Fitting a helical minibinder to a DUF177 domain-containing protein

A surface that mixes oily side chains with charged ones poses an awkward chemical problem: a partner must cover the hydrophobic groups without stripping water from charges that it cannot compensate. The site considered here, on a DUF177 domain-containing protein, was such a surface, with phenylalanine, leucine and valine lying among carboxylates and arginines.

Target sequence: MSAFKTLQFPTANIPPEGAAYAGEIAFQNLAIDPEDRFAFPSPLHFAFNLMIVNNDVVVTGKLSGVIEVMCDRCTDDAPCEVEVDDVFHRYENVIGDIIDLTEDIREDILLVFPQSFLCSEACRGLCPSCGSNLNREYCTCTATADADPDTPWRQLDSLKLK

Starting minibinder, 81 residues: GRRAKLERIERKLERQIAELEIKYEQLQIKIAMFVINNAQYRGTPAYELELYGMTKRLERVYKQIEQKKARLANVRAQLAQ

The two are predicted to dock like this:
């Protein structure tokens, strides 16, 4: 798999069936840096076809990758697949130049990043009292500080330890 | 601390939403102008492919705005505690 530092491609000599480019690019080379919620342990994969249409270059293609996203409930990082299967960009009057897809591809992939994310559908989250990750441990904390003592279900929650 | 971190996230989300709303409006105009200026090519493969691409991008921008607004509301609720 070819590793690219930029998404720059020549437009001279594009054949009638198009010029195909495939490979991978690190997210940092798209000016996408790690932040609180997102990390990028592996590169973005791409496959493009560049075609001449009239005097324009039309780019079609696909993007795929795996990013790490912090879970909204338990705050652990988990892998998240991101895909764009409908890349389309038209570059007018560029035949003979080098075109740079970097900014456009950056925008395409950022638009499919999740803003709401759970590590699994069964994520149990954090204990509101002690902050323990309930997916990895059971805690004996109860909501008794906030709960009505006449509420039987609260007492059942505190008794579910085994 | 945690409050200062939440305030940074709040301001970042506000900026990102404002930028996306501008992109949404610009893309709406671009689509409208494309339809108007290319009406004679309606139904051709090239026309439909470009319209589809712009429409899908508009839909994704809208979804990002709505999701970020929901996240912003959650951050603001935490700051109000």
């Amino acid at each position: 798999m070819s590793a690219f530092k930029t998404l720059q491609f020549p437009t001279a000599n594009i054949p009638p069936e198009g010029a195909a480019y495939a490979g991978e690019i690190a997210f940092q080379n798209l000016a996408i840096d790690p932040e609180d919620r997102f990390a990028f342990p592996s590169p973005l994969h791409f496959a493009f076809n560049l075609m001449i249409v009239n005097n324009d270059v039309v780019v079609t293609g696909k993007l795929s990758g795996v990013i790490e996203v912090m879970c909204d409930r338990c705050t652990d990082d988990a892998p998240c697949e991101v895909e764009v299967d409908d890349v389309f960009h038209r570059y007018e009057n560029v035949i003979g130049d080098i075109i740079d897809l970097t900014e456009d591809i950056r925008e395409d992939i950022l638009l499919v990043f999740p803003q709401s994310f759970l590590c699994s559908e069964a994520c149990r989250g954090l204990c509101p009292s002690c902050g323990s990750n309930l997916n990895r441990e059971y805690c004996t904390c109860t909501a008794t500080a906030d709960a009505d003592p006449d509420t039987p279900w609260r007492q059942l929650d505190s008794l579910k330890l085994k | 601390g945690r409050r200062a971190k939440l305030e940074r996230i709040e301001r970042k989300l506000e900026r990102q939403i404002a930028e996306l709303e501008i992109k949404y409006e610009q893309l709406q105009i671009k689509i409208a102008m494309f339809v108007i200026n290319n009406a004679q090519y309606r139904g051709t493969p090239a026309y439909e492919l470009e319209l589809y691409g712009m429409t899908k991008r508009l839909e994704r921008v809208y979804k990002q705005i709505e999701q970020k607004k929901a996240r912003l509301a959650n951050v603001r609720a935490q700051l109000a505690q």

All structures and all shifts in binding described here were computed, not measured. Each candidate was made from the best design so far, called the template. At the start, the binder's second helix supplied most of the interface, while its first helix added salt bridges.

The first candidate was L49D+Q64Y. In the second helix, Leu49 had rested on the target's Phe88, and Gln64 had hydrogen-bonded to the target's Gln115 and the backbone of Leu111 and Phe113. Relative to the template, the pair was predicted to strongly disfavor complex formation. No reliable binding arrangement emerged. A carboxylate beside an aromatic face was a plausible cost, but the changes could not be separated.

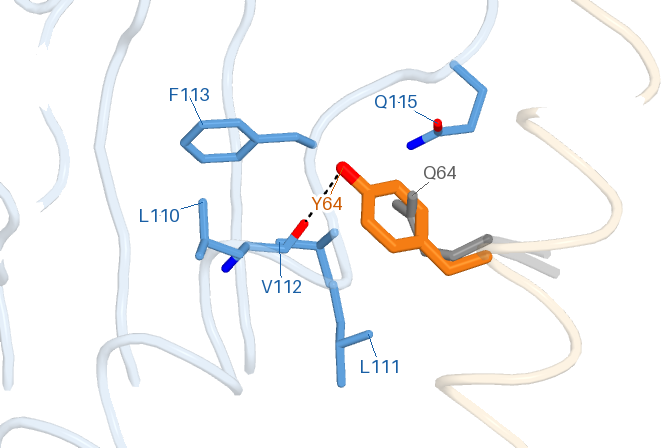
Q64Y near target residues Leu111, Phe113 and Gln115, with the old side chain gray, the new one orange and the target's residues blue. The close-ups each come from a single predicted structure, whose polar contacts are dashed; only those that persist from model to model count as bonds in the text.

L49M+R57E altered the same leucine along with Arg57, which had bonded to the target's Phe88 backbone and formed a salt bridge with its Asp108. According to the structural model, the pair greatly decreased binding. The binder could not be placed with confidence. Repulsion between the new glutamate and that aspartate may have contributed.

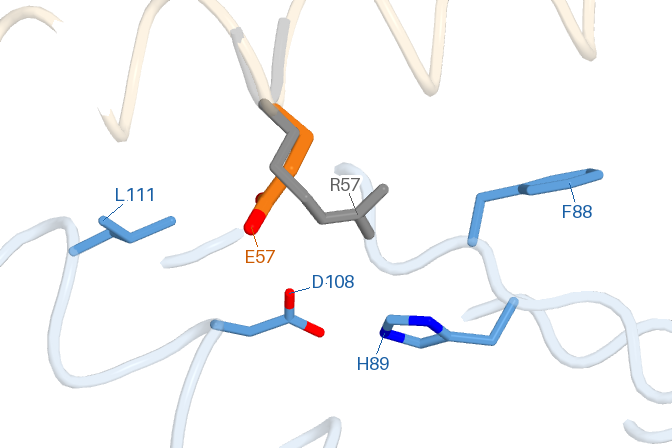
R57E, laid onto the template's pose, near target residues Phe88, Asp108 and Leu111.

E50Q neutralized a second-helix glutamate that had lain against the target's Phe88 and Arg90, forming a salt bridge with the latter. The variant was expected to show much weaker binding than the template. Gln50 kept the packing but lost the ion pair, and a new bridge from binder Arg57 to target Glu107 did not compensate. Since glutamine has nearly the shape of glutamate, the charge was probably what mattered.

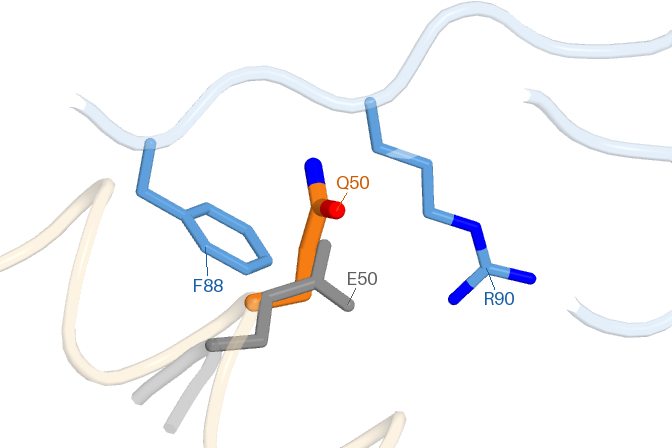
E50Q beside target residues Phe88 and Arg90.

K23Y+Q64R replaced the first-helix lysine that had paired with target Glu107 and the glutamine that had bonded to the target's backbone. In the prediction, this rendered the binder far less potent at binding. No dependable pose was found, so the loss of the lysine's charge was only one possible cause.

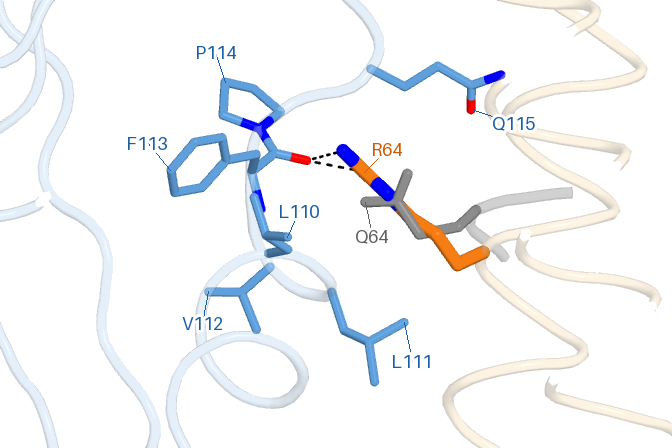
Q64R near target residues Leu111, Phe113 and Gln115.

R60L changed a second-helix arginine that had bridged to the target's Asp86 while leaning on its Leu111 and Val112. Against the template, it seemed to disfavor the modelled complex sharply. Leu60 retained only the Leu111 contact, although binder Lys56 now paired with target Asp86, and binder Arg57 with target Glu107. Arginine apparently did two jobs, with its charged tip and its aliphatic stem, and leucine could do only one.

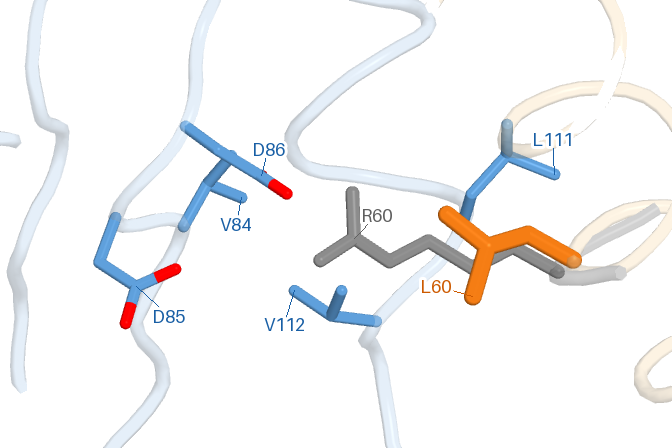
R60L near target residues Asp86, Leu111 and Val112.

E50F+K56N removed the partner of target Arg90 and a second-helix lysine that had only grazed target Asp86. The model indicated decreased binding. Phe50 met the target's Phe88 but not Arg90, Asn56 hydrogen-bonded to Asp86, and binder Arg57 again reached target Glu107. These contacts presumably fell short of repaying the lost salt bridge.

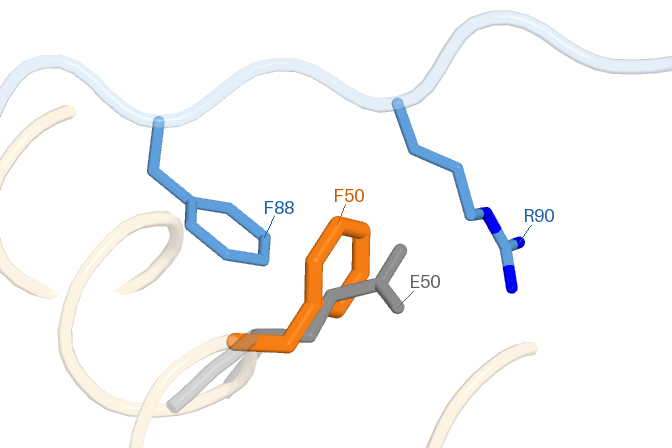
E50F beside target residues Phe88 and Arg90.

Q16E concerned a first-helix glutamine with no lasting contact to the target. The variant was predicted to bind more strongly, and it became the template. Glu16 made no steady contact either, and binder Arg60 lost its packing on target Val112, so the contacts did not explain the gain. An effect on overall charge or helix stability was conceivable.

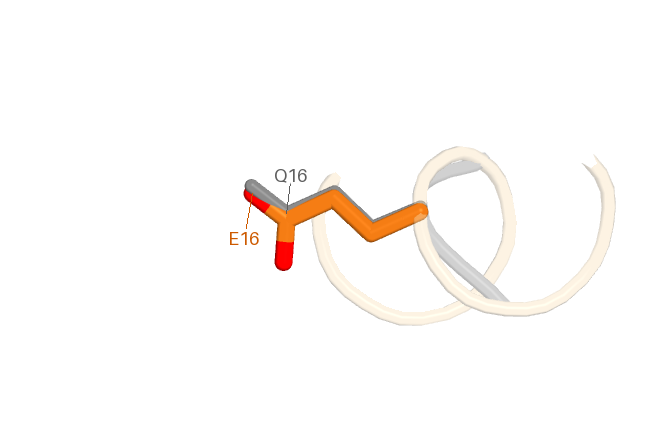
Q16E, with no target residue close enough to be drawn.

A46M+R57F changed a second-helix alanine that had made no steady contact, and the arginine that had engaged the target's Asp108 and Phe88 backbone. As computed, the pair rendered the binder more potent at binding, and both changes were carried forward. Met46 reached Val53 and Val58 on the target's strands, while Phe57 lay against Glu107, Asp108 and Leu111 on its helix. Binder Lys56 settled against target Asp86, and binder Arg71 left target Gln115. Added hydrophobic burial probably outweighed the lost polar bonds, though neither change could be credited alone.

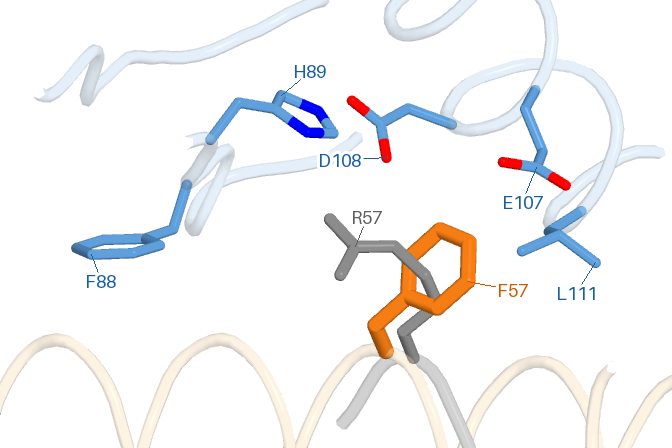
R57F near target residues Phe88, Glu107, Asp108 and Leu111.

Q64M+R71S replaced the glutamine bonded to the target's backbone and Gln115, and a second-helix arginine that had pressed against the like-charged target Arg37. Relative to the template, the pair seemed to leave predicted complex formation about the same, and it was not kept. Met64 packed against target Leu111 and Gln115, Ser71 merely brushed Gln115, and binder Phe57 lost touch with target Asp108. New packing or relief of repulsion may have offset the missing hydrogen bonds.

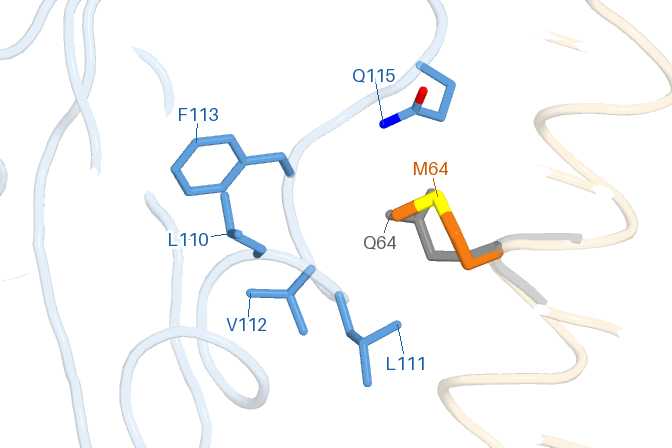
Q64M near target residues Leu110, Leu111 and Gln115.

K5E+L49M changed a first-helix lysine in glancing contact with target Asp36, and the leucine on target Phe88. According to the model, binding decreased greatly. Glu5 had no steady partner and Met49 still touched Phe88, but the binder shifted on the target. Both candidates containing L49M had now fared poorly, which suggested a preference for leucine's branched shape without isolating it.

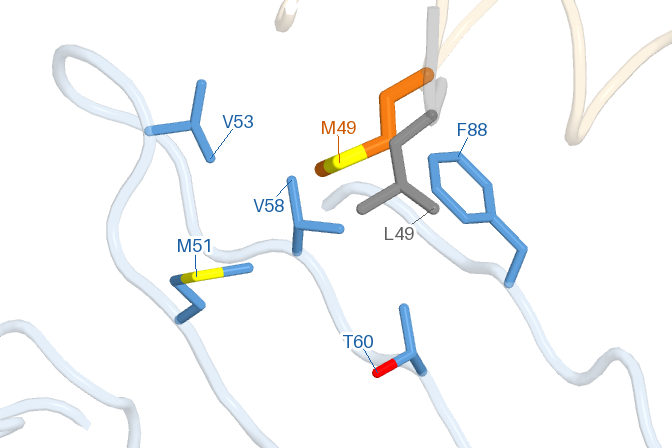
L49M near target residues Val53, Val58, Thr60 and Phe88.

E50I+F57M exchanged the glutamate paired with target Arg90 and the ring lying on target Glu107, Asp108 and Leu111. The variant was expected to bind more weakly than the template. Ile50 kept the packing without the salt bridge, and Met57 scarcely reached the target. Binder Leu49 and Arg60 lost their respective contacts with target Phe88 and Leu111, although binder Gln64 and Arg71 gained packing on target Gln115. Both lost charge and a looser fit were plausible causes.

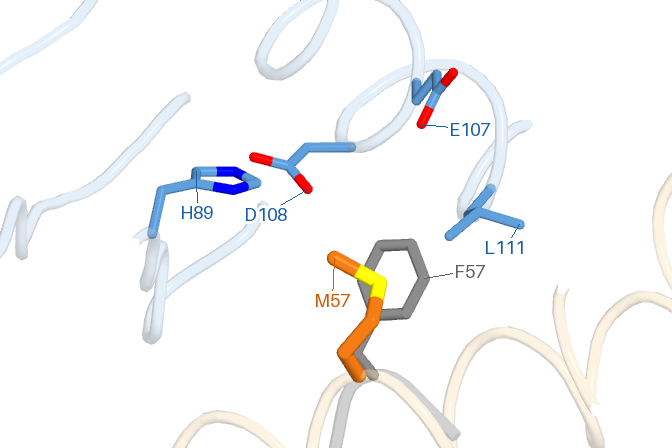
F57M near target residues His89, Glu107, Asp108 and Leu111.

R60E reversed the charge of the residue that had bridged to target Asp86 and rested on target Leu111. It was predicted to render the binder far less potent at binding. No trustworthy pose resulted. A carboxylate facing that aspartate would probably be repelled, and together with R60L the result pointed to a need for positive charge here.

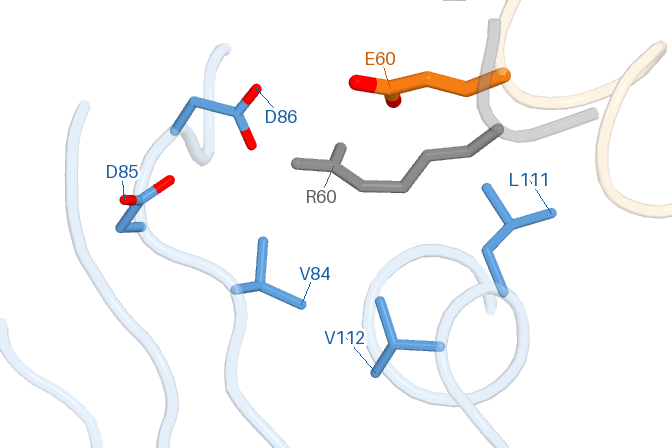
R60E near target residues Asp86, Leu111 and Val112.

L49A+K56E shortened the leucine on target Phe88 and reversed the charge of the lysine against target Asp86. Compared with the template, the pair strongly disfavored the computed complex. Ala49 still touched Phe88, now joined by binder Met46, but Glu56 brought a negative charge close to Asp86. Repulsion and thinner cover of the ring could each have contributed.

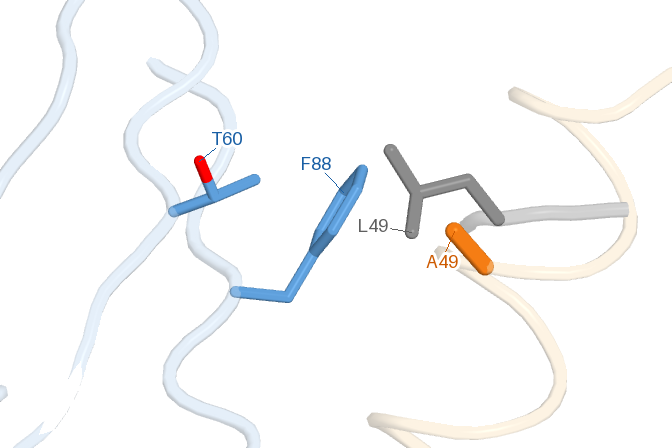
L49A beside target residues Thr60 and Phe88.

K23F replaced only the lysine that had formed a salt bridge with target Glu107. The model showed a large decrease in binding. Phe23 hardly touched that glutamate, and binder Phe57 also lost contact with it. This isolated change suggested that the ion pair from the first helix was an important anchor.

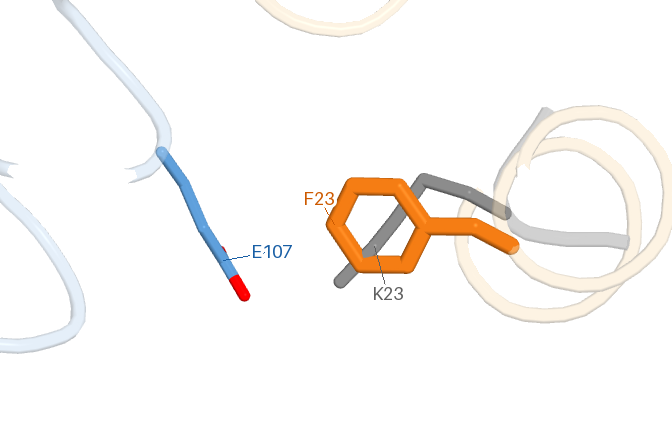
K23F beside target residue Glu107.

K23H+Q67H altered the same lysine and a second-helix glutamine that had rested on target Gln115. Much weaker binding than the template's was predicted. His67 preserved its contact, whereas His23 only skimmed target Glu107. Histidine is shorter than lysine and mostly uncharged at neutral pH, so the missing bridge was again the likelier cause.

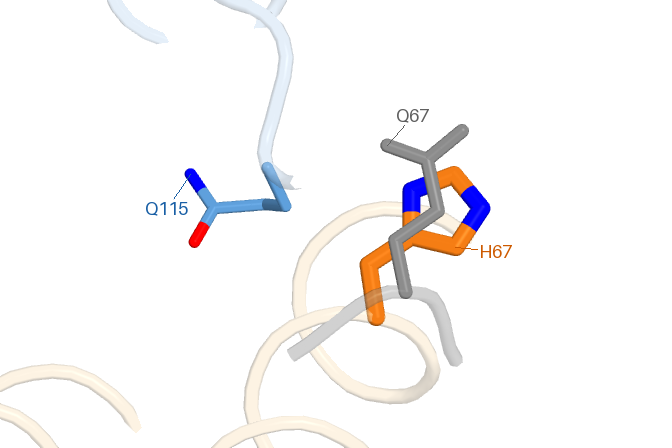
Q67H beside target residue Gln115.

M54N+Q64F changed a second-helix methionine with no steady target contact, and the glutamine bonded to the target's backbone and Gln115. The pair was computed to make the binder more potent at binding, and it entered the template. Phe64 lay against target Leu110, Leu111 and Gln115, while Asn54 grazed target Phe88. Binder Arg60 gained a salt bridge to target Asp108 as binder Phe57 withdrew from that residue. Covering the leucines with a ring was a plausible benefit, though it was not isolated. It also hinted that the first candidate had suffered from its Asp49, or its tyrosine hydroxyl, more than from a ring at position 64.

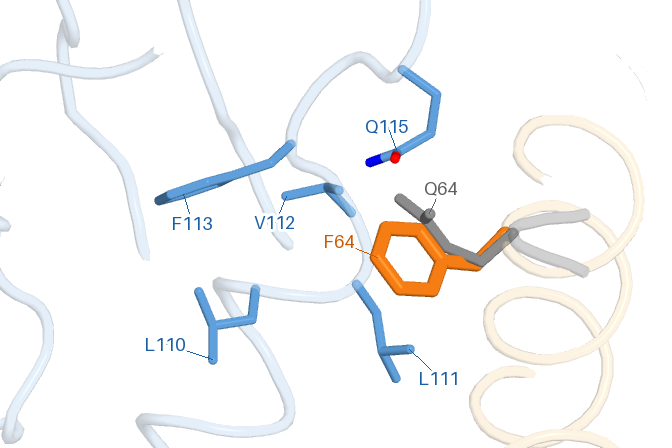
Q64F near target residues Leu110, Leu111 and Gln115.

The best design overall thus carried Q16E+A46M+M54N+R57F+Q64F. It was predicted to bind far better than the starting design, with a confidently modelled interface.

Final sequence: GRRAKLERIERKLEREIAELEIKYEQLQIKIAMFVINNAQYRGTPMYELELYGNTKFLERVYKFIEQKKARLANVRAQLAQ

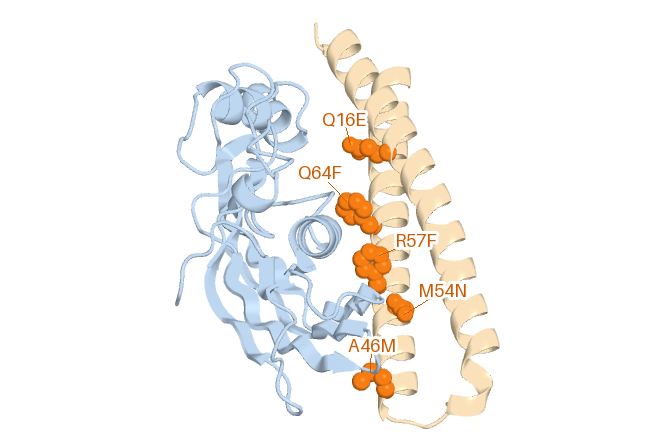
The final complex, with the target pale blue, the binder pale orange and the side chains that differ from the start as orange spheres.

For this target, the predictions favored hydrophobic contacts along the binder's second helix, held between complementary charges. The clearest preferences, each supported by a single change, were for binder Lys23 opposite target Glu107, Glu50 opposite target Arg90, and Arg60 opposite target Asp86. The favored nonpolar set, supported only by paired changes, placed Met46 on target Val53 and Val58, Leu49 on target Thr60 and Phe88, and Phe57 and Phe64 around target Leu111. Binder Glu16 and Asn54 belonged to the favored design without a clear interface role, while Val61 on target Leu111 and Lys68 on target Gln115 went untested. The predictions argued against neutralizing or reversing the anchoring charges and, less certainly, against replacing Leu49 or putting an acid at binder position 56, beside the target's Asp86.